# Shaping a nanobody against a CdiI immunity protein

The nanobody covered a surface of helices, strands and loops, dotted with acidic and aromatic side chains and reaching to the target's C-terminus. That target was a CdiI immunity protein domain-containing protein from Alphaproteobacteria. All structures and outcomes here were computed predictions, untested by experiment.

Target sequence: MGKVGRLIEIVERLSEFDEYDTIYASEPWTEDPDAMVATGLDTGRSPPEAVEAGLEYFLEIHISREVIEGWLASIEEKPSLSAVCQRLIQYAVNDA

Starting nanobody: QVQLVESGGGVVQPGRSLRLSCAASGFRLRHRNMGWYRQAPGKQRELVASIRGLRDTITYADSVKGRFTISRDNSKNTMYLQMNSLKPEDTAVYYCAKFRGWGNESTVTYWGQGTQVTVSS

A model of the two together, with the target as the first chain:
């Protein structure tokens, strides 16, 4: 928690994180960005460790899980980890 | 595509009630940061009520506390604003919105087209 890594590594371990936590990631989100999982502030602002690492709000853990589950239910073949990560990036960019 | 469609506005006398609805499509309302904003003539758009995140944290503008209630029905993908004891100063166009963070207008990612509420004698 709060350690900077890669977004794809977080997505691989998505089930291990607290549903109340948030993913923060470096822009641009068009490549596998640096990222961390941290507890957001009750104000909705980024926690200091994410700000210090230059990371922006990406998606909450619970949202990420719901997006992936819904997408998996709509497709016939199991997607690669990279495809899952790209789906989340598309969702984060559009906020939908 | 994301759409937010407000309904339930109208002209009512002071002291009466209205219920606004916001039907969402293109995303699931559940646990998302959603709000009702309003814009009175000649004024900036202001946040009236919001429901945020996994815990459904609710906030209200001071001017509507105790009179307005925000809620959502996730099975219908619809958010509501129950407006009781309406006053002339509640006259405004009311907008449903999806936002990030704290709900400042700059954090809104999608707006509805708005529904007019007019409170007059």
């Amino acid at each position: 928690m709060g350690k900077v890594g890669r977004l794809i590594e977080i997505v691989e371990r998505l089930s291990e994180f607290d549903e109340y936590d948030t993913i923060y990631a470096s822009e641009p989100w068009t490549e596998d960005p640096d990222a961390m999982v941290a507890t957001g502030l009750d104000t909705g602002r980024s926690p200091p460790e994410a700000v210090e690492a230059g990371l922006e709000y990406f998606l909450e853990i619970h949202i990420s899980r719901e997006v992936i589950e819904g997408w998996l239910a709509s497709i016939e073949e199991k997607p690669s980890l990279s495809a899952v990560c790209q789906r989340l990036i598309q969702y984060a960019v559009n906020d939908a | 595509q994301v759409q937010l469609v407000e309904s339930g506005g109208g002209v009512v006398q002071p002291g009466r009630s209205l219920r606004l609805s916001c039907a969402a499509s293109g995303f699931r309302l559940r646990h998302r940061n959603m709000g009702w904003y309003r814009q009175a003539p000649g004024k900036q758009r202001e946040l009236v009520a919001s429901i945020r995140g996994l815990r459904d944290t609710i906030t209200y503008a001071d001017s509507v506390k105790g009179r307005f209630t925000i809620s959502r029905d996730n099975s219908k993908n619809t958010m509501y604003l129950q407006m009781n004891s309406l006053k002339p100063e509640d006259t405004a166009v009311y907008y449903c919105a999806k936002f990030r963070g704290w709900g400042n207008e700059s954090t809104v990612t999608y707006w509805g087209q708005g529904t007019q509420v007019t409170v007059s004698s």

Residues are numbered sequentially along each chain, not by an antibody scheme. Each step changed the binder in its recognition loops (CDR1 to CDR3) and was compared with the reference, the best design up to that point.

## CDR3 and its neighbours

Step 1 changed W to D at position 102 and T to K at position 109. W102 had rested against target T43, and T109 had hydrogen-bonded to target D95. Once both changes were adopted, the binder was predicted to bind far more tightly, and it became the reference. D102 lay against target G44 and R45, K109 met target N94, and binder R28 gained a salt bridge to target E66. An acid plausibly suited the positive R45, although this step did not separate the two changes.

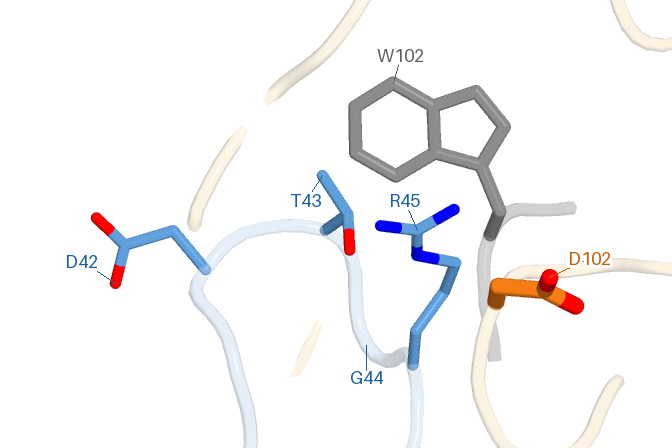
W to D at position 102 near target D42, T43, G44 and R45, with the old side chain gray, the new one orange and the target blue. The close-ups each come from a single predicted structure, whose polar contacts are dashed; a bond that most other predictions lack is treated as absent in the text.

Step 2 changed R to K at positions 52 and 55, and D to N at position 102. R52 had hydrogen-bonded to the backbone of target T43, R55 had touched target Y20, and D102 had met target G44 and R45. The sequence containing these changes was modelled as binding far more loosely and was dropped. No reliable pose emerged, so the loss could not be traced to any one of these conservative swaps.

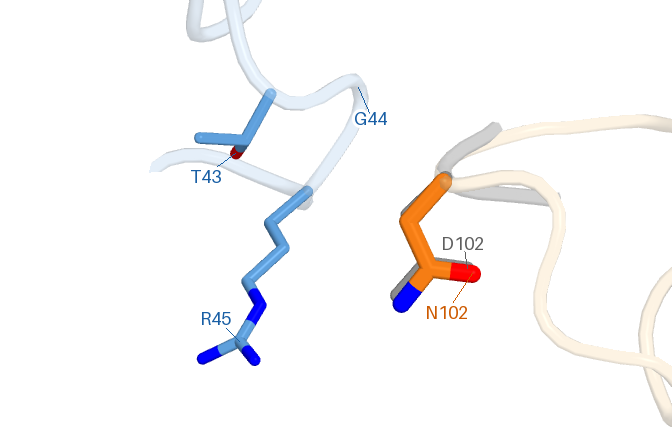
D to N at position 102, beside target T43, G44 and R45.

Step 3 changed R to Y at position 100. The arginine had touched target W29 and Y57, hydrogen-bonded to the backbone of Y57 and F58, and formed a salt bridge with D95. When assessed, the variant fell far below the reference in predicted binding and had no dependable placement. Tyrosine probably could not replace the charge and multiple hydrogen-bond donors.

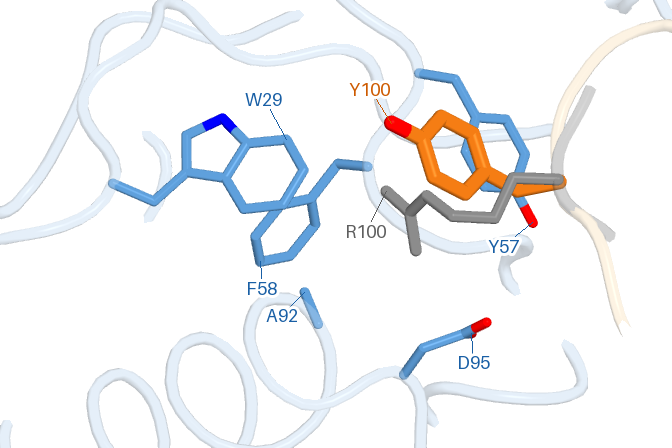
R to Y at position 100, overlaid on the earlier pose near target W29, Y57, F58 and D95.

Step 4 changed D to W at position 102, where aspartate had lain against target G44 and R45. With this change, recognition was expected to deteriorate, so D102 stayed. Tryptophan reached the same two residues, but binder R100 lost its hydrogen bond to target Y57. Charge seemed more useful here than bulk.

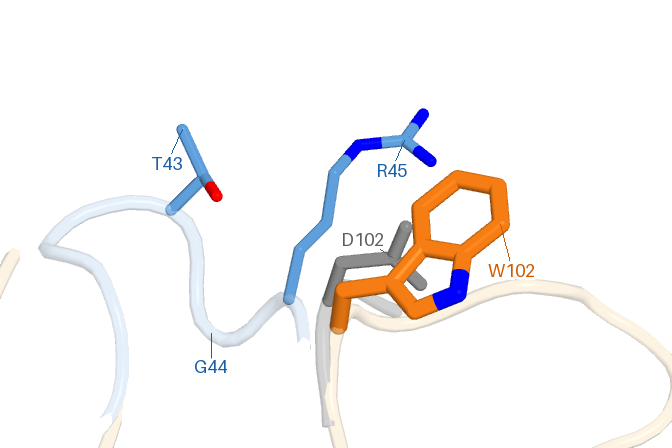
D to W at position 102, with target T43, G44 and R45.

Step 5 changed R to Q at position 100, the side chain spanning target W29, Y57 and D95. With glutamine in place, computed binding was greatly reduced, and the reference stood. The pose was uncertain, but a shorter, neutral hydrogen-bond donor apparently could not stand in for arginine.

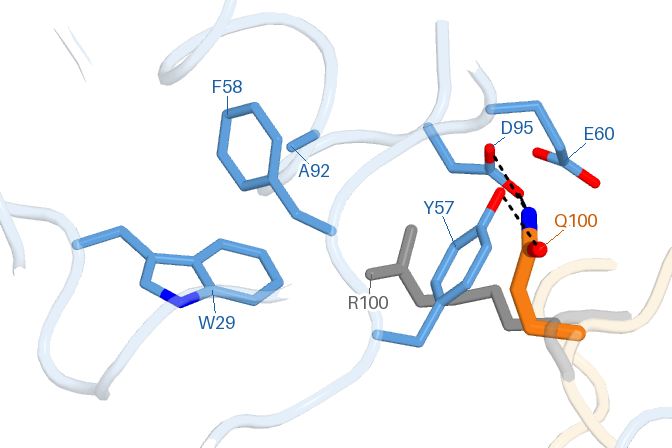
R to Q at position 100, among target W29, Y57, F58, E60 and D95.

## CDR1 at the helix, CDR2 and CDR3 at the loops

Step 6 changed H to G at position 31, where histidine had only grazed target H62 and I63. Once glycine was adopted, the binder was predicted to hold the target more tightly, and this became the reference. G31 made little contact itself, but binder R52 moved its hydrogen bond from the backbone of target T43 to that of D42, and binder Y110 reached target A96. Losing the side chain may have let the loops settle better.

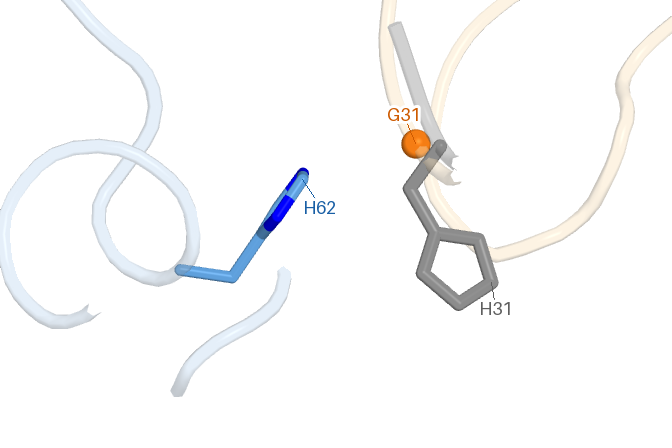
H to G at position 31, next to target H62.

Step 7 changed R to T at position 28, R to D at position 55 and K to T at position 109. R28 had brushed target E66, R55 had leaned on target Y20, and K109 had hydrogen-bonded to target N94. The resulting sequence bound far more loosely in the prediction and was set aside. It had no clear pose; shedding three positive charges and adding a negative one probably suited this acidic surface poorly.

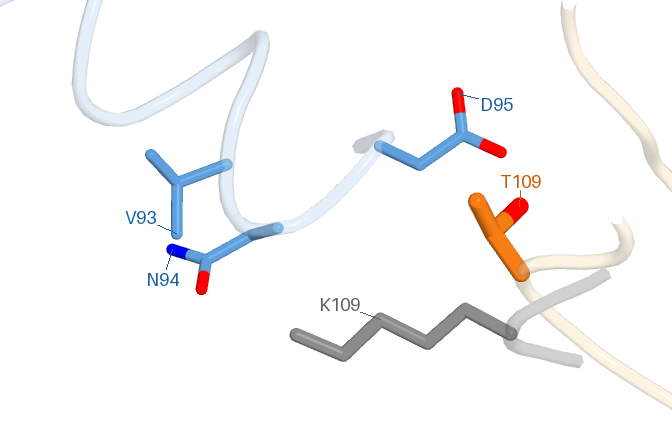
K to T at position 109, overlaid on the earlier pose near target V93, N94 and D95.

Step 8 changed D to W at position 102, now alongside G31. D102 had touched target G44 and R45, with a backbone-to-backbone hydrogen bond to G44. On assessment, the variant was predicted to underperform the reference by a wide margin. Tryptophan still touched both residues, while binder R100 lost its packing against target D95. As in step 4, the large ring may have disturbed the nearby arginine.

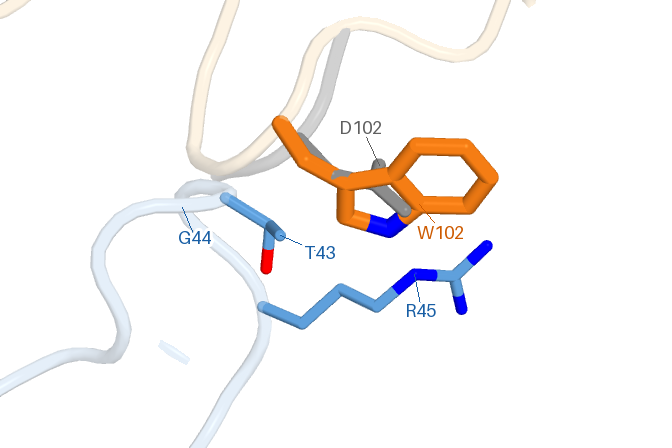
D to W at position 102, against target T43, G44 and R45.

Step 9 changed R to L at position 55, which had rested on target Y20. Recognition was expected to deteriorate sharply with this change, so R55 remained. No trustworthy pose resulted. A hydrophobic side chain seemed insufficient, perhaps because arginine's charge is attracted to aromatic rings and nearby acids.

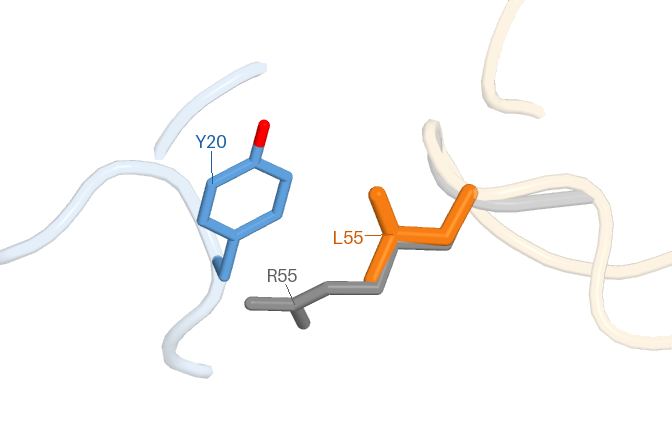
R to L at position 55, overlaid on the earlier pose beside target Y20.

Step 10 changed D to W at position 102, E to I at position 105 and K to T at position 109. D102 had engaged target G44 and R45, K109 had engaged target N94, and E105 had no steady partner. With these applied, modelled binding was greatly reduced, and none was kept. The pose was unresolved, but tryptophan was the likeliest cause, having twice been unfavorable alone.

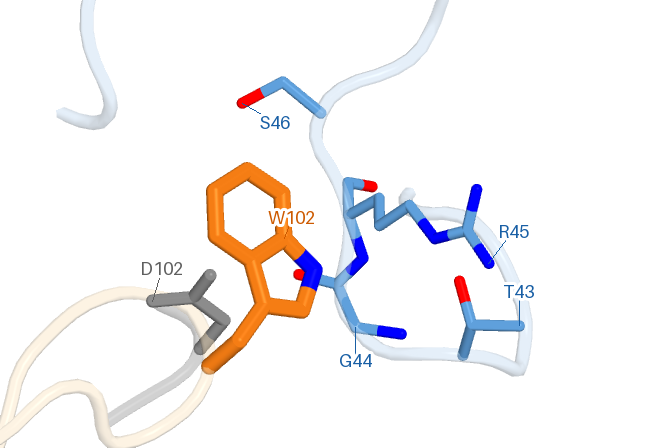
D to W at position 102, along target T43, G44, R45 and S46.

## CDR2 between two target loops

Step 11 changed L to K at position 54, E to I at position 105 and K to T at position 109. L54 had sat against target E19, Y20 and H62, E105 had no lasting contact, and K109 had bonded to target N94. Once these were adopted, the binder was predicted to bind more tightly and became the reference.

K54 kept leucine's contacts and added a salt bridge to target E19, a plausible though unisolated source of the gain. I105 found no steady partner, and T109 hydrogen-bonded to target D95. Binder R100 lost its bonds to the target backbone at Y57 and F58 and gained one at V93.

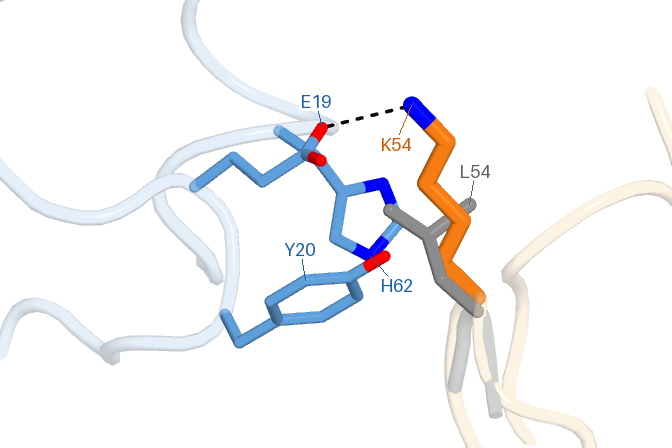
L to K at position 54, with target E19, Y20 and H62.

Step 12 changed R to F at position 52, T to R at position 57 and D to G at position 102. R52 had bonded to the backbone of target D42, T57 had skimmed that residue, and D102 had met target G44 and R45. This sequence was computed to bind far more loosely and was discarded. F52 lay along the loop without the hydrogen bond, R57 formed a salt bridge with target D42, and G102 made only a backbone bond to target G44. The new bonds apparently did not offset the losses.

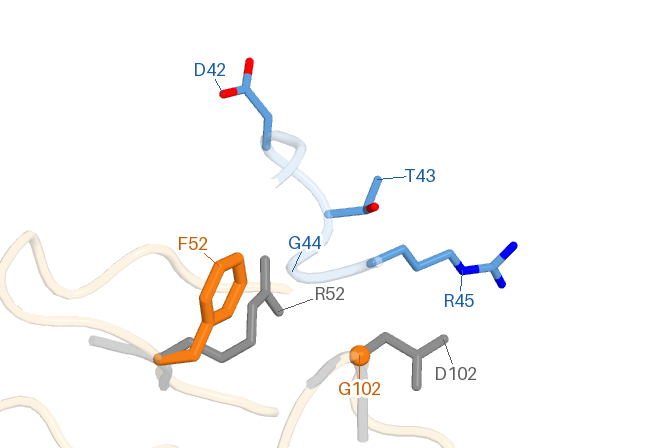
R to F at position 52 and D to G at position 102, by target D42 through R45.

## CDR3 at the target's C-terminus

Step 13 changed R to G at position 100. The arginine had contacted target W29, Y57 and D95 and bonded to the backbone of A92 and V93. When assessed, the variant trailed the reference badly in predicted binding and could not be placed with confidence. Removing the side chain probably removed an anchor.

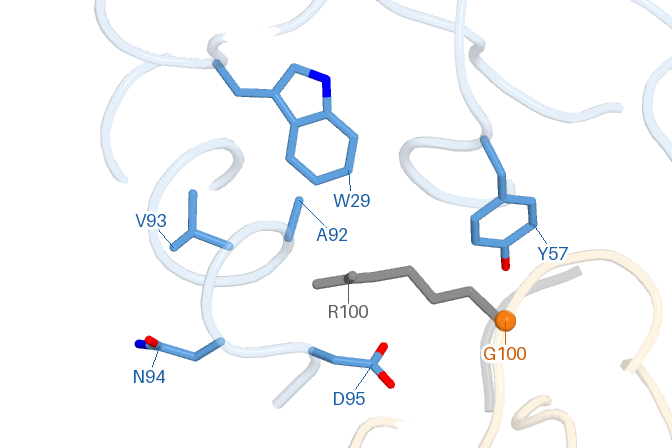
R to G at position 100, overlaid on the earlier pose near target W29, Y57, A92, V93 and D95.

Step 14 changed T to S at position 57, F to Y at position 99 and Y to A at position 110. T57 and F99 had lightly touched target D42 and D95 respectively, while Y110 had covered target D95 and bonded to the backbone of N94. With these changes, recognition was expected to worsen greatly, so the reference held. S57 still grazed target D42, Y99 and A110 had no steady contacts, and binder K98 and R100 lost part of their hold on the C-terminus. Y110 may have braced that whole cluster.

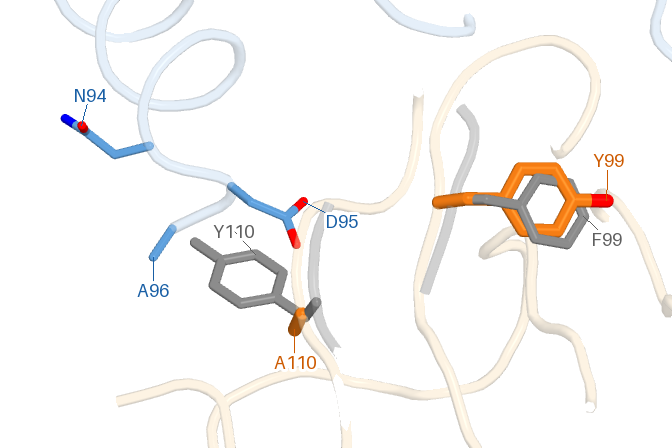
Y to A at position 110 and F to Y at position 99, near target N94, D95 and A96.

## CDR1 together with the other loops

Step 15 changed R to T at position 28 and R to Y at position 52. R28 had formed a salt bridge with target E66, and R52 a hydrogen bond with the backbone of target D42. With both applied, predicted binding was much reduced, and neither was kept. T28 scarcely reached E66, and Y52 rested on target T43 and G44 without the bond. Either lost polar contact could have been responsible.

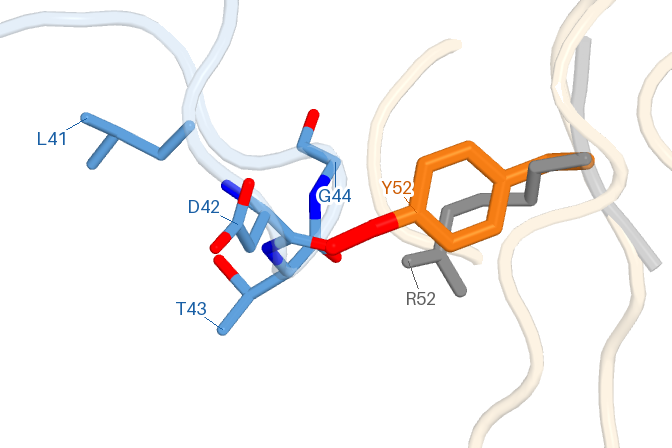
R to Y at position 52, beside target L41, D42, T43 and G44.

Step 16 changed F to V at position 27, R to N at position 32 and R to V at position 100. F27 had grazed target A96, R32 had engaged target I63, E66 and Y91, and R100 had spanned target W29, Y57 and the C-terminus. Once these were introduced, the binder was predicted to bind far more loosely and was dropped. It lacked a credible pose. Losing R100 could have sufficed, leaving the other changes unjudged.

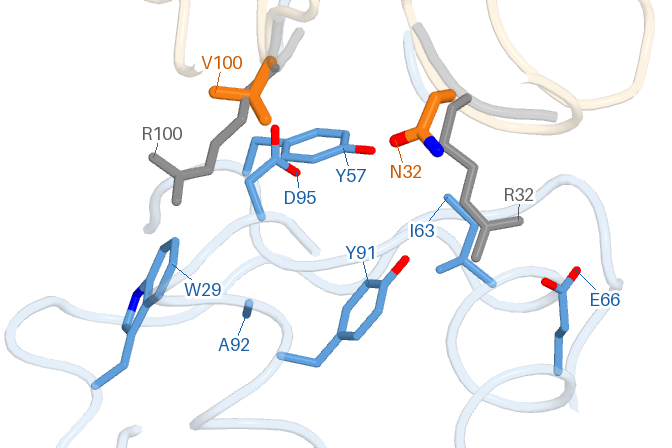
R to V at position 100 and R to N at position 32, overlaid on the earlier pose near target W29, Y57, I63, E66, Y91 and D95.

Step 17 changed K to G at position 54 and D to G at position 102. K54 had paired with target E19 and touched Y20 and H62, while D102 had met target G44 and R45. The sequence containing both glycines was modelled as binding far more loosely, leaving the reference in place. G54 offered only a backbone bond to target H62, and G102 hardly reached target G44. Lost contacts and floppier loops probably both contributed.

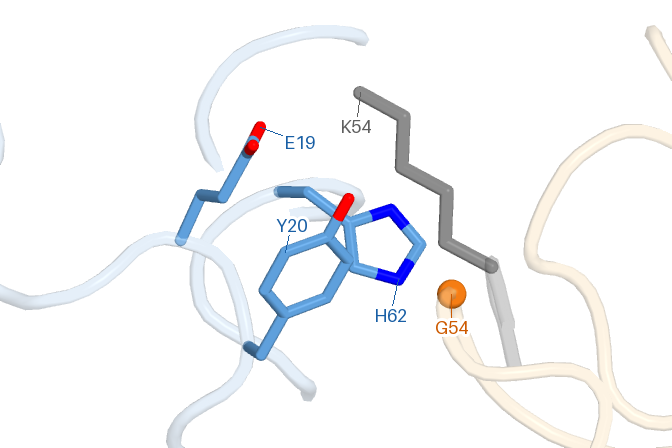
K to G at position 54, facing target E19, Y20 and H62.

Step 18 changed G to K at position 31 and K to Y at position 54. G31 had skimmed target E60, H62 and I63, and K54 had held its salt bridge to target E19. On assessment, the variant was predicted to underperform the reference and was not kept. K31 pressed against target H62, Y54 replaced the salt bridge with a hydrogen bond, and binder R28 lost its packing on target E66. Bulk at 31 or lost charge at 54 could explain the decline.

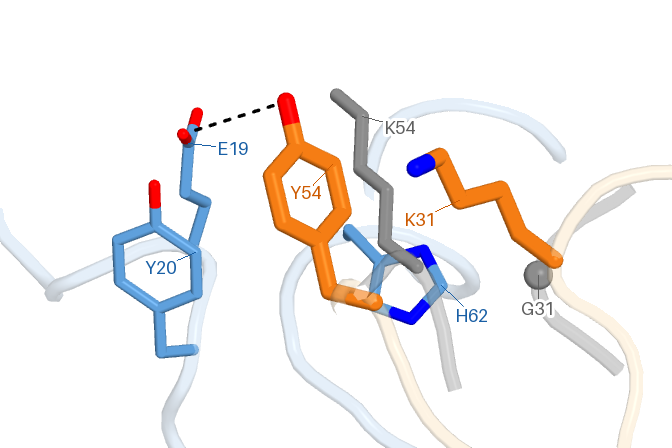
K to Y at position 54 and G to K at position 31, around target E19, Y20 and H62.

## The whole interface

The best design came from step 11 and was predicted to bind far better than the start. It differed by G31, K54, D102 and I105, with position 109 back at threonine.

Final nanobody: QVQLVESGGGVVQPGRSLRLSCAASGFRLRGRNMGWYRQAPGKQRELVASIRGKRDTITYADSVKGRFTISRDNSKNTMYLQMNSLKPEDTAVYYCAKFRGDGNISTVTYWGQGTQVTVSS

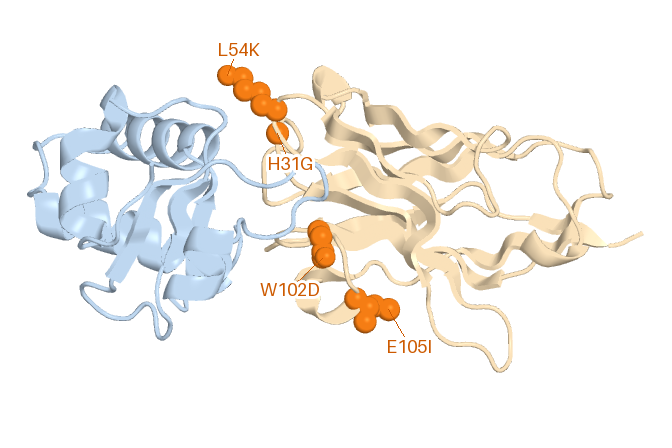
The final complex, with the target pale blue, the binder pale orange and side chains that differ from the start as orange spheres.

The predictions favored positive binder side chains across this acidic surface: R28 and R32 at target E66, K54 at target E19, R52 at the backbone of target D42, and K98 at target D95, which binder T109 and Y110 also enclosed. Those preferences rested on contacts and combined changes.

Single changes gave firmer support to arginine at 100, between the target's aromatic residues and C-terminus, and arginine at 55, against target Y20. They also favored glycine over histidine at 31, and a small acid at 102 beside target R45. The predictions argued against replacing R100 or R55, putting tryptophan at 102, or trading charged contacts for aromatic bulk.